The nanobody described here covers a patch on a glutaredoxin domain-containing protein from the Terrabacteria group, where a loop bearing a threonine and a tryptophan leads into a helix lined with a histidine and several charged side chains. All structures and changes in binding come from a computational model that assesses predicted interfaces, and none has been measured.

Target sequence: MSERTTNDDGSPAGDGVTVYGATWCHDTKRSRALLERVGVAYSFVDIDRDNAAGQWVERHNGGGRSIPVIVLPDGTSMTEPGDEELETALQAAGSLN

Starting nanobody: QVQLVESGGGLVQAGGSLRLSCAASGFTFSNAIMHWYRQAPGKEREWVAAIRVASGTTHYADSVKGRFTISRDNAKNTVYLQMNSLKPEDTAVYYCNVDDEDSIDPEDWYWGQGTQVTVSA

Predicted structure:
């Protein structure tokens, strides 16, 4: 059983919510704060410390390292979502506790 | 009470330079991250640069890389933004911001009043 947050190619390795971002980024912090407020567990991937993950974000976004990128268990992904958009997607994916 | 006071703004011709300062008080900087943001009239506030106060690690928006440099003087609790090769598109109110890298709570974000930068063609 893998305990890794990301695969060698930077993609999400687990079944939960994965947040790609940076600790200095306000938008990353806002989305993490929402996840914690609604009680959703997530794995945080710091793209400043994980170059493969940063490259995955670039490929995923079609260029550029726009963050956060949030990947849900159903495969849904969002780049820089607002709180309402994120909460709606979490409900649809069955991630809300 | 955390206070952030920006200074150094003004009118400058395209291609010119300005140095902004942000003097901070009332906050411990041990794990602080300081940012510069800017907001042009009618537009959303845009992130410009960040610096980890303790380590000096810096980050820049693509639009300013190579032209702007963020730096710090921890003895004065002051962060600087050196702006070179200024363009009319850089015209905005520039805001200093501080938060704690260890906190994701937006209530821990503190903002200054801003300083106007105007770049004429």
């Amino acid at each position: 059983m893998s305990e890794r947050t990301t695969n060698d190619d930077g993609s999400p390795a687990g079944d939960g919510v994965t947040v790609y971002g940076a600790t200095w980024c306000h938008d990353t912090k806002r989305s993490r704060a929402l996840l914690e407020r609604v009680g959703v567990a997530y794995s945080f991937v710091d793209i400043d410390r994980d170059n493969a993950a940063g490259q995955w974000v670039e490929r995923h976004n079609g260029g550029g390292r726009s963050i956060p990128v949030i990947v849900l268990p159903d495969g849904t992904s969002m780049t820089e979502p607002g709180d309402e958009e994120l909460e709606t997607a979490l409900q649809a994916a069955g991630s809300l506790n | 009470q955390v206070q952030l006071v920006e200074s150094g703004g003004g009118l400058v011709q395209a291609g010119g330079s300005l140095r902004l300062s942000c003097a901070a008080s009332g906050f411990t900087f041990s794990n602080a991250i300081m940012h510069w943001y800017r907001q042009a009239p009618g537009k959303e506030r845009e992130w410009v640069a960040a610096i980890r106060v303790a380590s000096g690690t810096t980050h820049y928006a693509d639009s300013v890389k190579g032209r702007f440099t963020i730096s710090r003087d921890n003895a004065k609790n002051t962060v600087y933004l050196q702006m070179n090769s200024l363009k009319p598109e850089d015209t905005a109110v520039y805001y200093c911001n501080v938060d704690d890298e260890d906190s994701i709570d937006p209530e821990d974000w503190y903002w200054g009043q801003g300083t106007q930068v105007t770049v004429s063609a």

Residues are numbered sequentially along each chain, with no antibody numbering scheme. Each trial makes one substitution in the parent, the best design up to that point, and is compared with it.

Trial 1 makes E101T in CDR3, where the glutamate lies against target T23 and hydrogen-bonds to it. The variant is a much poorer predicted binder and is dropped. The model cannot place it reliably on the target. Threonine is shorter and uncharged, so it probably cannot reproduce the bond to T23.

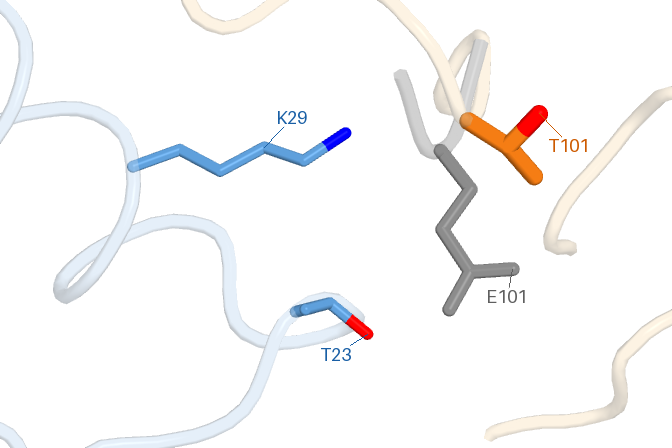
E101T beside target T23 and K29, with the old side chain in gray, the new one in orange and target residues in blue. Here and below, any dashes link polar atoms that lie close in one sampled model; the text follows the consensus of the predictions, so the two can differ.

Trial 2 makes H59W in CDR2, replacing a histidine that rests on target W24 and forms a hydrogen bond with it. The substitution is predicted to be helpful, and this design becomes the parent. W59 stays against W24 without the hydrogen bond, while binder W109 loses touch with target R30. A broader aromatic face against the target's indole ring probably more than repays those losses.

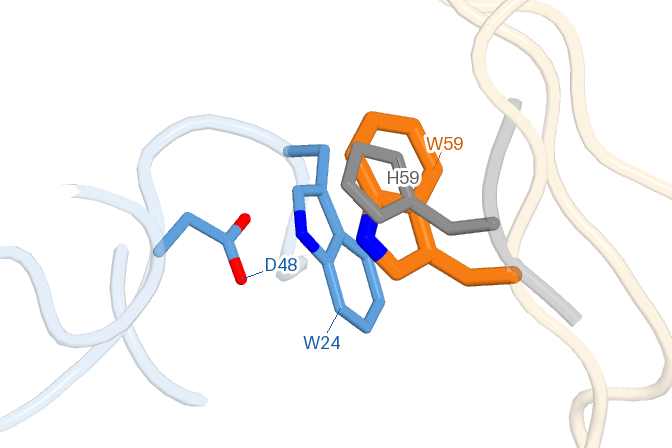
H59W with target W24 and D48.

Trial 3 makes D100E in CDR3, at an aspartate whose backbone hydrogen-bonds to target K29. The change is predicted to be harmless but no gain, so the parent stays. E100 makes the same bond, as might be expected when the contact runs through the main chain and the charge is preserved.

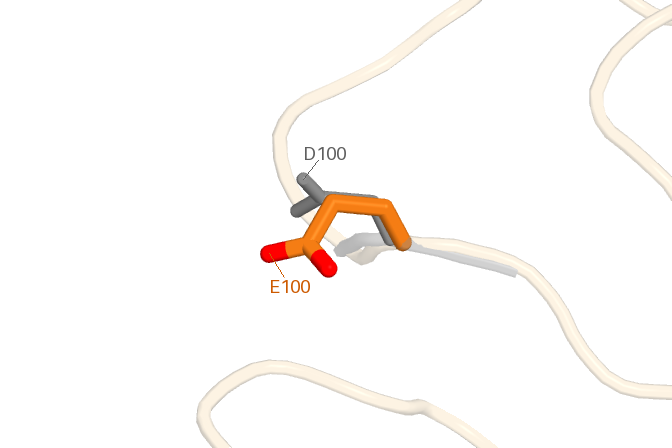
D100E, with no target residue near enough to be drawn.

In trial 4, N97T replaces a CDR3 asparagine that hydrogen-bonds to target H26. By the model, the variant is far less likely to bind, and it is discarded. No dependable complex emerges. Threonine branches close to the backbone and has little reach, which may leave it unable to meet the histidine.

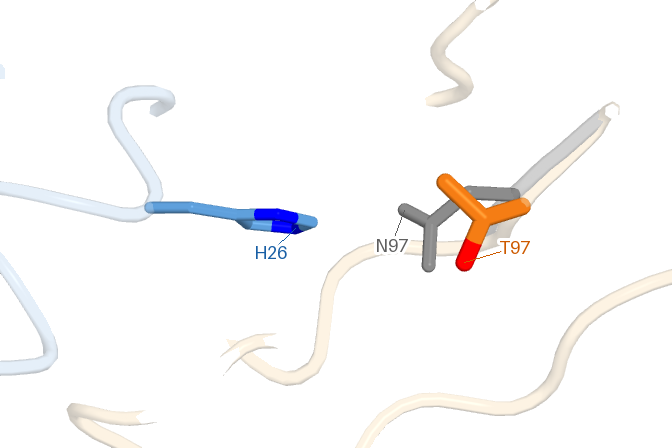
N97T near target H26, with the variant laid onto the parent's pose.

Trial 5 makes I104D in CDR3, where isoleucine lies along the target helix against K29, R32, A33 and E36. This is predicted to be very harmful and is not kept. The variant has no well-defined position on the target. Although K29 and R32 are basic, the site probably offers mainly the hydrocarbon stems of its side chains, and an aspartate would bring a poorly solvated charge close to the acidic E36.

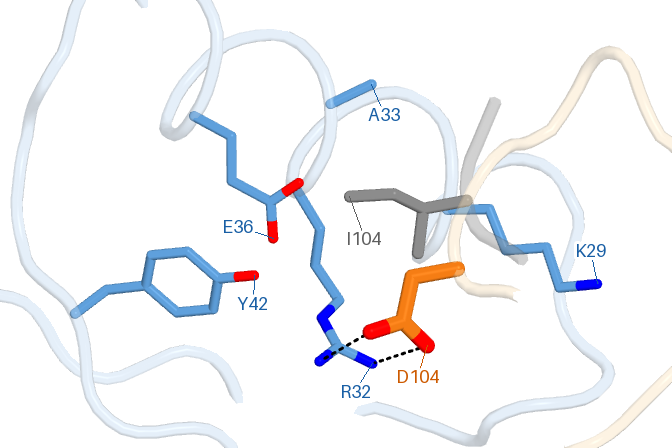
I104D among target K29, R32, A33, E36 and Y42.

Trial 6, E101D, shortens the glutamate that touches and hydrogen-bonds to target T23. The result is a far poorer predicted binder, leaving the parent in place. Its docking is uncertain. Since aspartate keeps the charge and lacks only one methylene, the carboxylate apparently needs glutamate's full length to reach its partner.

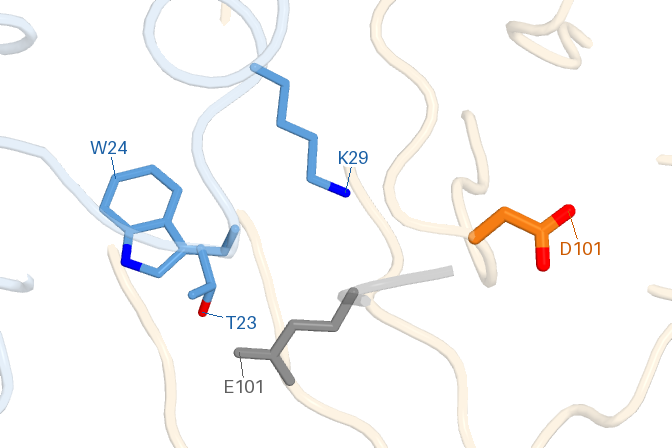
E101D with target T23, W24 and K29, the variant overlaid on the parent's pose.

Trial 7 makes D100L, at the residue linked to target K29 through its backbone. The model finds this variant much less likely to bind, and it is set aside. It yields no trustworthy complex, which a main-chain contact alone does not explain. Given that glutamate is tolerated, an acidic or at least polar side chain may support the shape of CDR3 or suit the nearby positive charge.

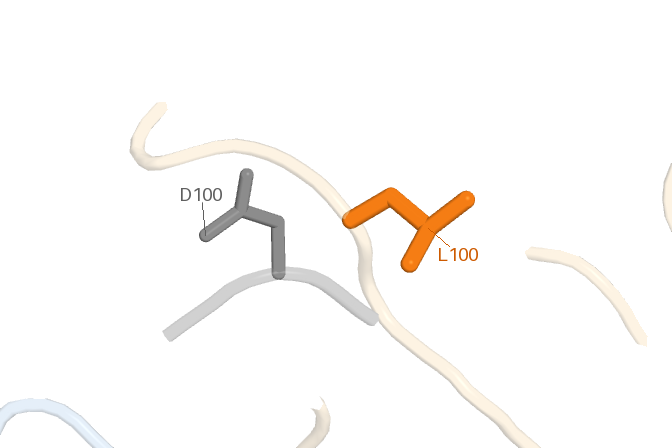
D100L placed on the parent's pose, with no target residue close enough to show.

Trial 8 makes A50Y in CDR2, where the alanine only grazes target W24. The substitution is predicted to be severely harmful and goes no further. The model does not settle on a binding arrangement. Binder I33, W47 and W59 already surround W24, so a tyrosine probably takes up room that the target's ring needs.

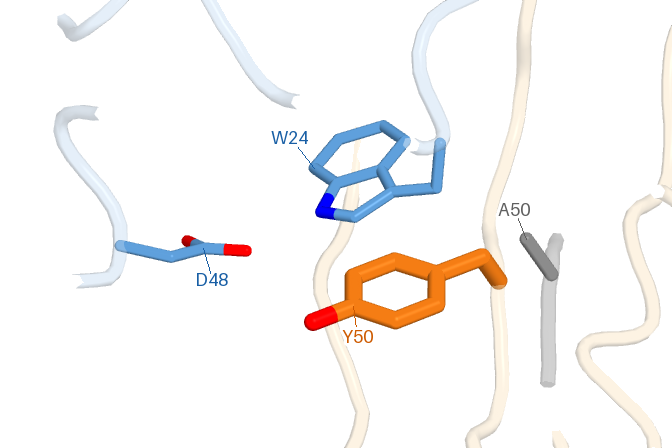
A50Y with target W24 and D48.

Trial 9 makes H35N in CDR1, replacing a histidine that presses against target H26. This design is a better predicted binder and takes over as parent. N35 has only slight contact with H26, and the contacts around it shift. Binder Y37, in the framework, moves its hydrogen bond from target H26 to D27 and lies against that aspartate, while binder E101 gains contact with target W24. The hydrogen bonds from binder N97 to target H26 and from the backbone of binder S103 to target K29 disappear. The smaller side chain may relieve crowding around H26 and let the surfaces settle together more comfortably.

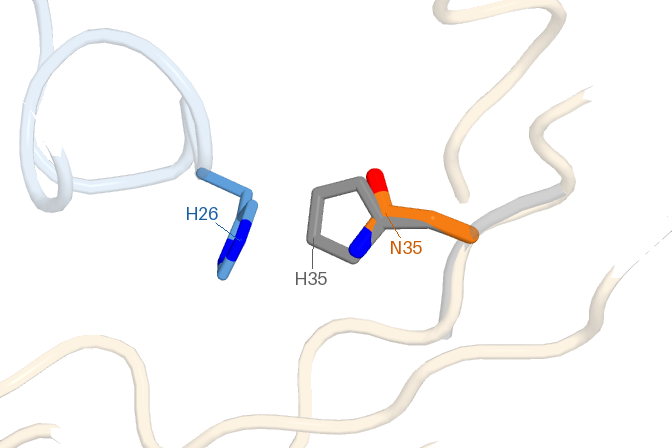
H35N near target H26, with the earlier binder laid onto the new pose.

Trial 10, D99G, removes a CDR3 side chain that hydrogen-bonds to target H26 and both touches and forms a salt bridge with target K29. The variant is about as likely to bind as the parent, by the model, and is not adopted. G99 merely brushes K29. The contacts do not explain why so much can be lost at so little cost. Possibly the aspartate's bonds only just repay the cost of taking its carboxylate out of water.

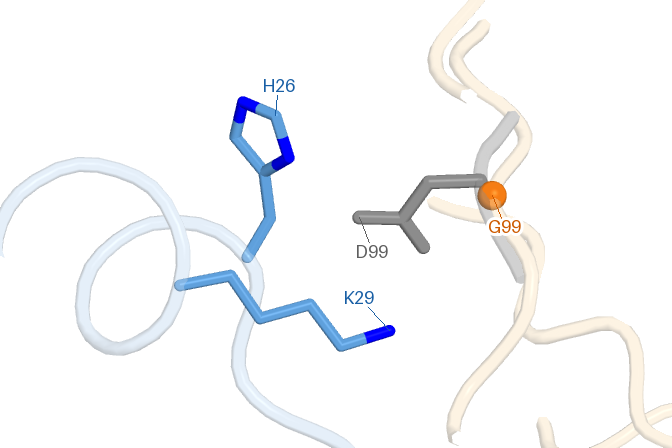
D99G with target H26 and K29.

Trial 11 makes I104L, where the isoleucine now rests on target K29, R32 and E36. The swap is predicted to be neutral, and the parent keeps isoleucine. L104 holds on to K29 and R32 but not E36. Binder S103 regains its backbone bond to K29, while binder P106 and W109 lose contact with target A33. Taken with the aspartate result, this suggests that nonpolar bulk matters more here than exact branching.

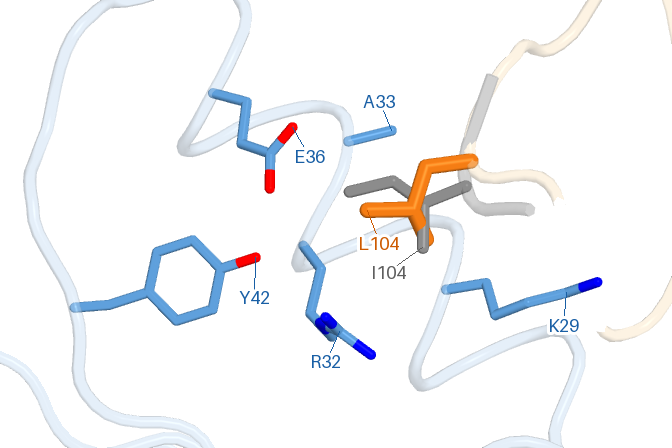
I104L among target K29, R32, A33, E36 and Y42.

Trial 12 makes N97M, at an asparagine that in the current parent hardly reaches target H26. The variant is more likely to bind, by the model, and becomes the new parent. M97 lies against the histidine, while binder W111 loses its contact with it. A long, flexible side chain can probably cover the ring where the short, branched threonine could not, though threonine was tried before H35N was in place.

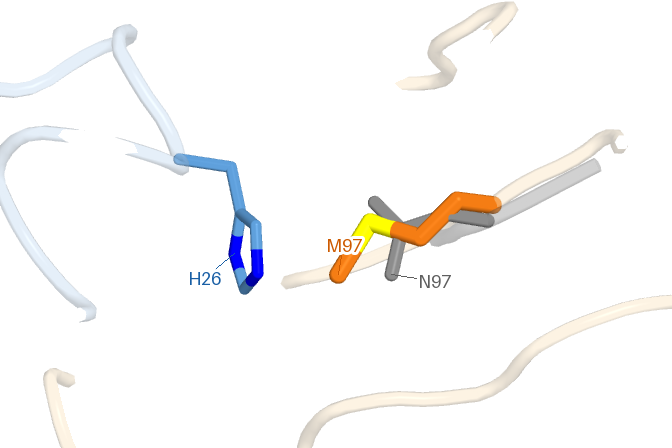
N97M beside target H26.

In trial 13, E101K replaces the glutamate that hydrogen-bonds to target T23 and contacts both T23 and W24. Lysine is predicted to be very harmful and is rejected. No reliable placement is found. It has length, but it cannot accept a hydrogen bond and it brings a positive charge near target K29. The substitutions at this position together suggest that both reach and an acidic tip are needed.

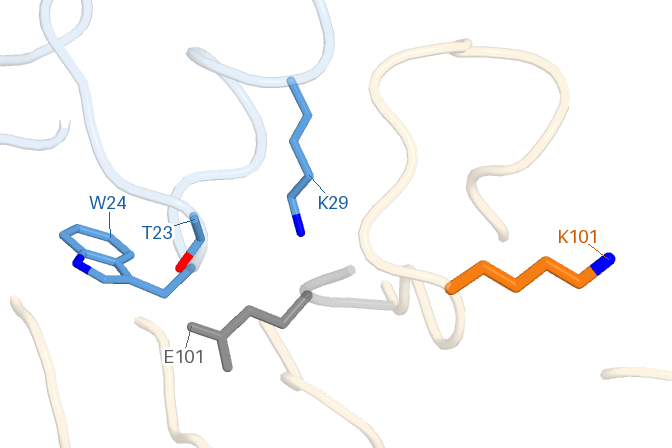
E101K with target T23, W24 and K29, the variant overlaid on the parent's pose.

Trial 14 makes D99E, lengthening the aspartate that hydrogen-bonds to target H26 and forms a salt bridge with target K29. This is a poorer predicted binder, so the parent stands. E99 keeps both interactions and lies closer against both residues. The backbones of binder E101 and S103 gain hydrogen bonds to K29, but binder A50 loses the contact it has by now formed with target W24. Accommodating the extra methylene may nudge the interface out of its preferred fit, despite the added contacts.

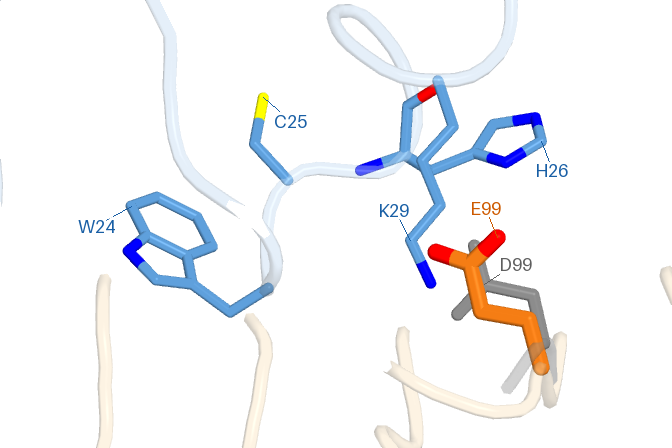
D99E with target W24, C25, H26 and K29.

Trial 15, D99N, puts an amide in place of the same carboxylate, the partner of target H26 and K29. By the model, the variant is far less likely to bind, and it is not carried forward. N99 still hydrogen-bonds to H26 and touches K29, and the same backbone bonds from binder E101 and S103 appear, but the salt bridge is gone. That loss alone is an incomplete explanation, since glycine was tolerated in an earlier parent. A polar group enclosed here may need the charge pairing to pay its way, or the salt bridge may matter more with M97 present.

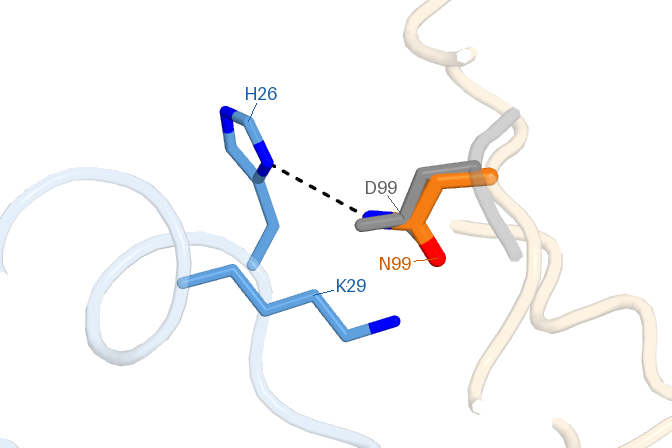
D99N with target H26 and K29.

Trial 16 makes D99Y, again replacing the aspartate bonded to target H26 and K29. The substitution is predicted to be strongly harmful, and aspartate stays. Y99 contacts target W24, H26 and K29 and hydrogen-bonds to the backbone at W24 and H26, while binder E101 and S103 again bond to K29. Binder Y37 switches its hydrogen bond from target D27 back to H26, and binder A50 parts from W24. The bulky ring probably disturbs the surrounding fit, with no salt bridge to compensate.

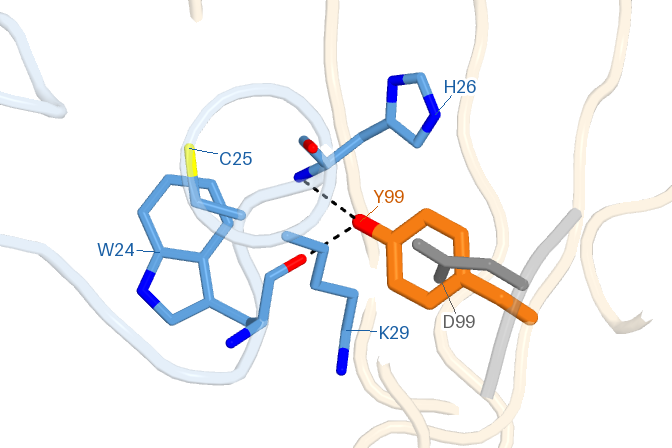
D99Y with target W24, C25, H26 and K29.

Trial 17 makes W59R, at the binder tryptophan that rests on target W24. The variant is a much poorer predicted binder and is dropped. R59 touches target W24 and C25, and binder R52 also comes against W24. A flexible, charged side chain is probably a weak replacement for a rigid aromatic face, even though it reaches another residue.

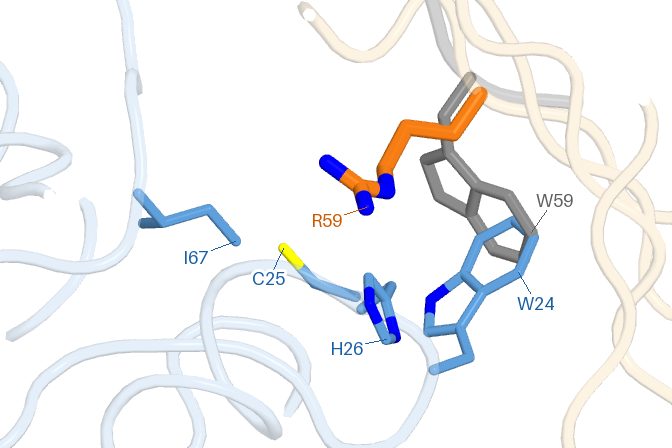
W59R with target W24, C25, H26 and I67.

Trial 18 makes W59L, changing the same partner of target W24. The model rates this variant far less likely to bind, and tryptophan is retained. The complex can no longer be predicted with confidence. Hydrophobicity alone seems insufficient, since histidine and tryptophan, which both fare better here, offer a flat ring that leucine lacks.

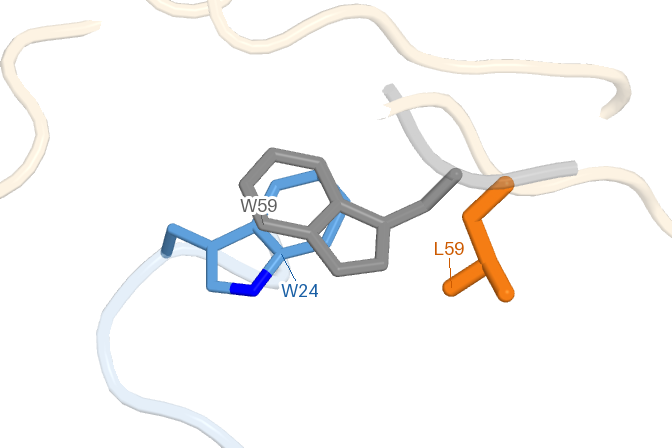
W59L beside target W24.

The best design overall comes from trial 12 and carries H35N, H59W and N97M. It is a far better predicted binder than the starting nanobody, and its interface is modelled with confidence.

Final nanobody: QVQLVESGGGLVQAGGSLRLSCAASGFTFSNAIMNWYRQAPGKEREWVAAIRVASGTTWYADSVKGRFTISRDNAKNTVYLQMNSLKPEDTAVYYCMVDDEDSIDPEDWYWGQGTQVTVSA

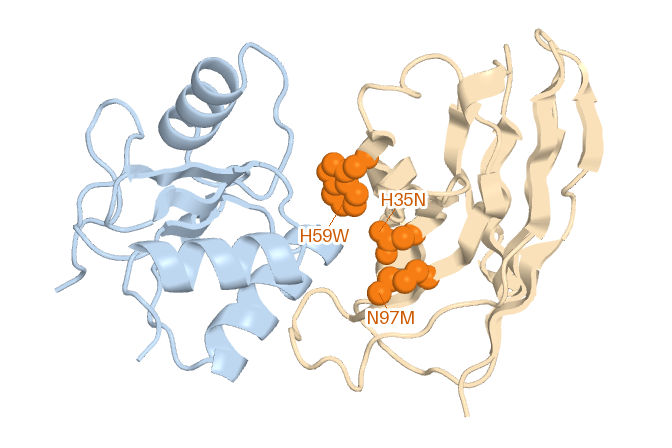
The whole final complex, with the target in pale blue, the binder in pale orange and the side chains that differ from the start as orange spheres.

Against this target, the predictions favor a close fit around W24 and H26. Target W24 is cradled by binder I33, W47, A50 and W59, and does best with a large aromatic at 59 and a small residue at 50. Target H26 is best served by methionine at binder position 97 alongside the modest asparagine at 35, with binder Y37 and W109 against it and Y37 bonded to target D27. Along the target helix, the predictions favor isoleucine or leucine at binder position 104, and the final design covers target A33 with P106 and W109.

The favored polar residues on the binder are glutamate at 101 to reach target T23, either acidic residue at 100, and aspartate at 99 to pair with target H26 and K29, although glycine at 99 was tolerated in an earlier parent. The predictions argue against shortening 101 or reversing its charge, as well as against tyrosine at 50, arginine or leucine at 59, threonine at 97, leucine at 100 and aspartate at 104. They also disfavor a larger side chain or a neutral amide at 99, even when it brings new contacts.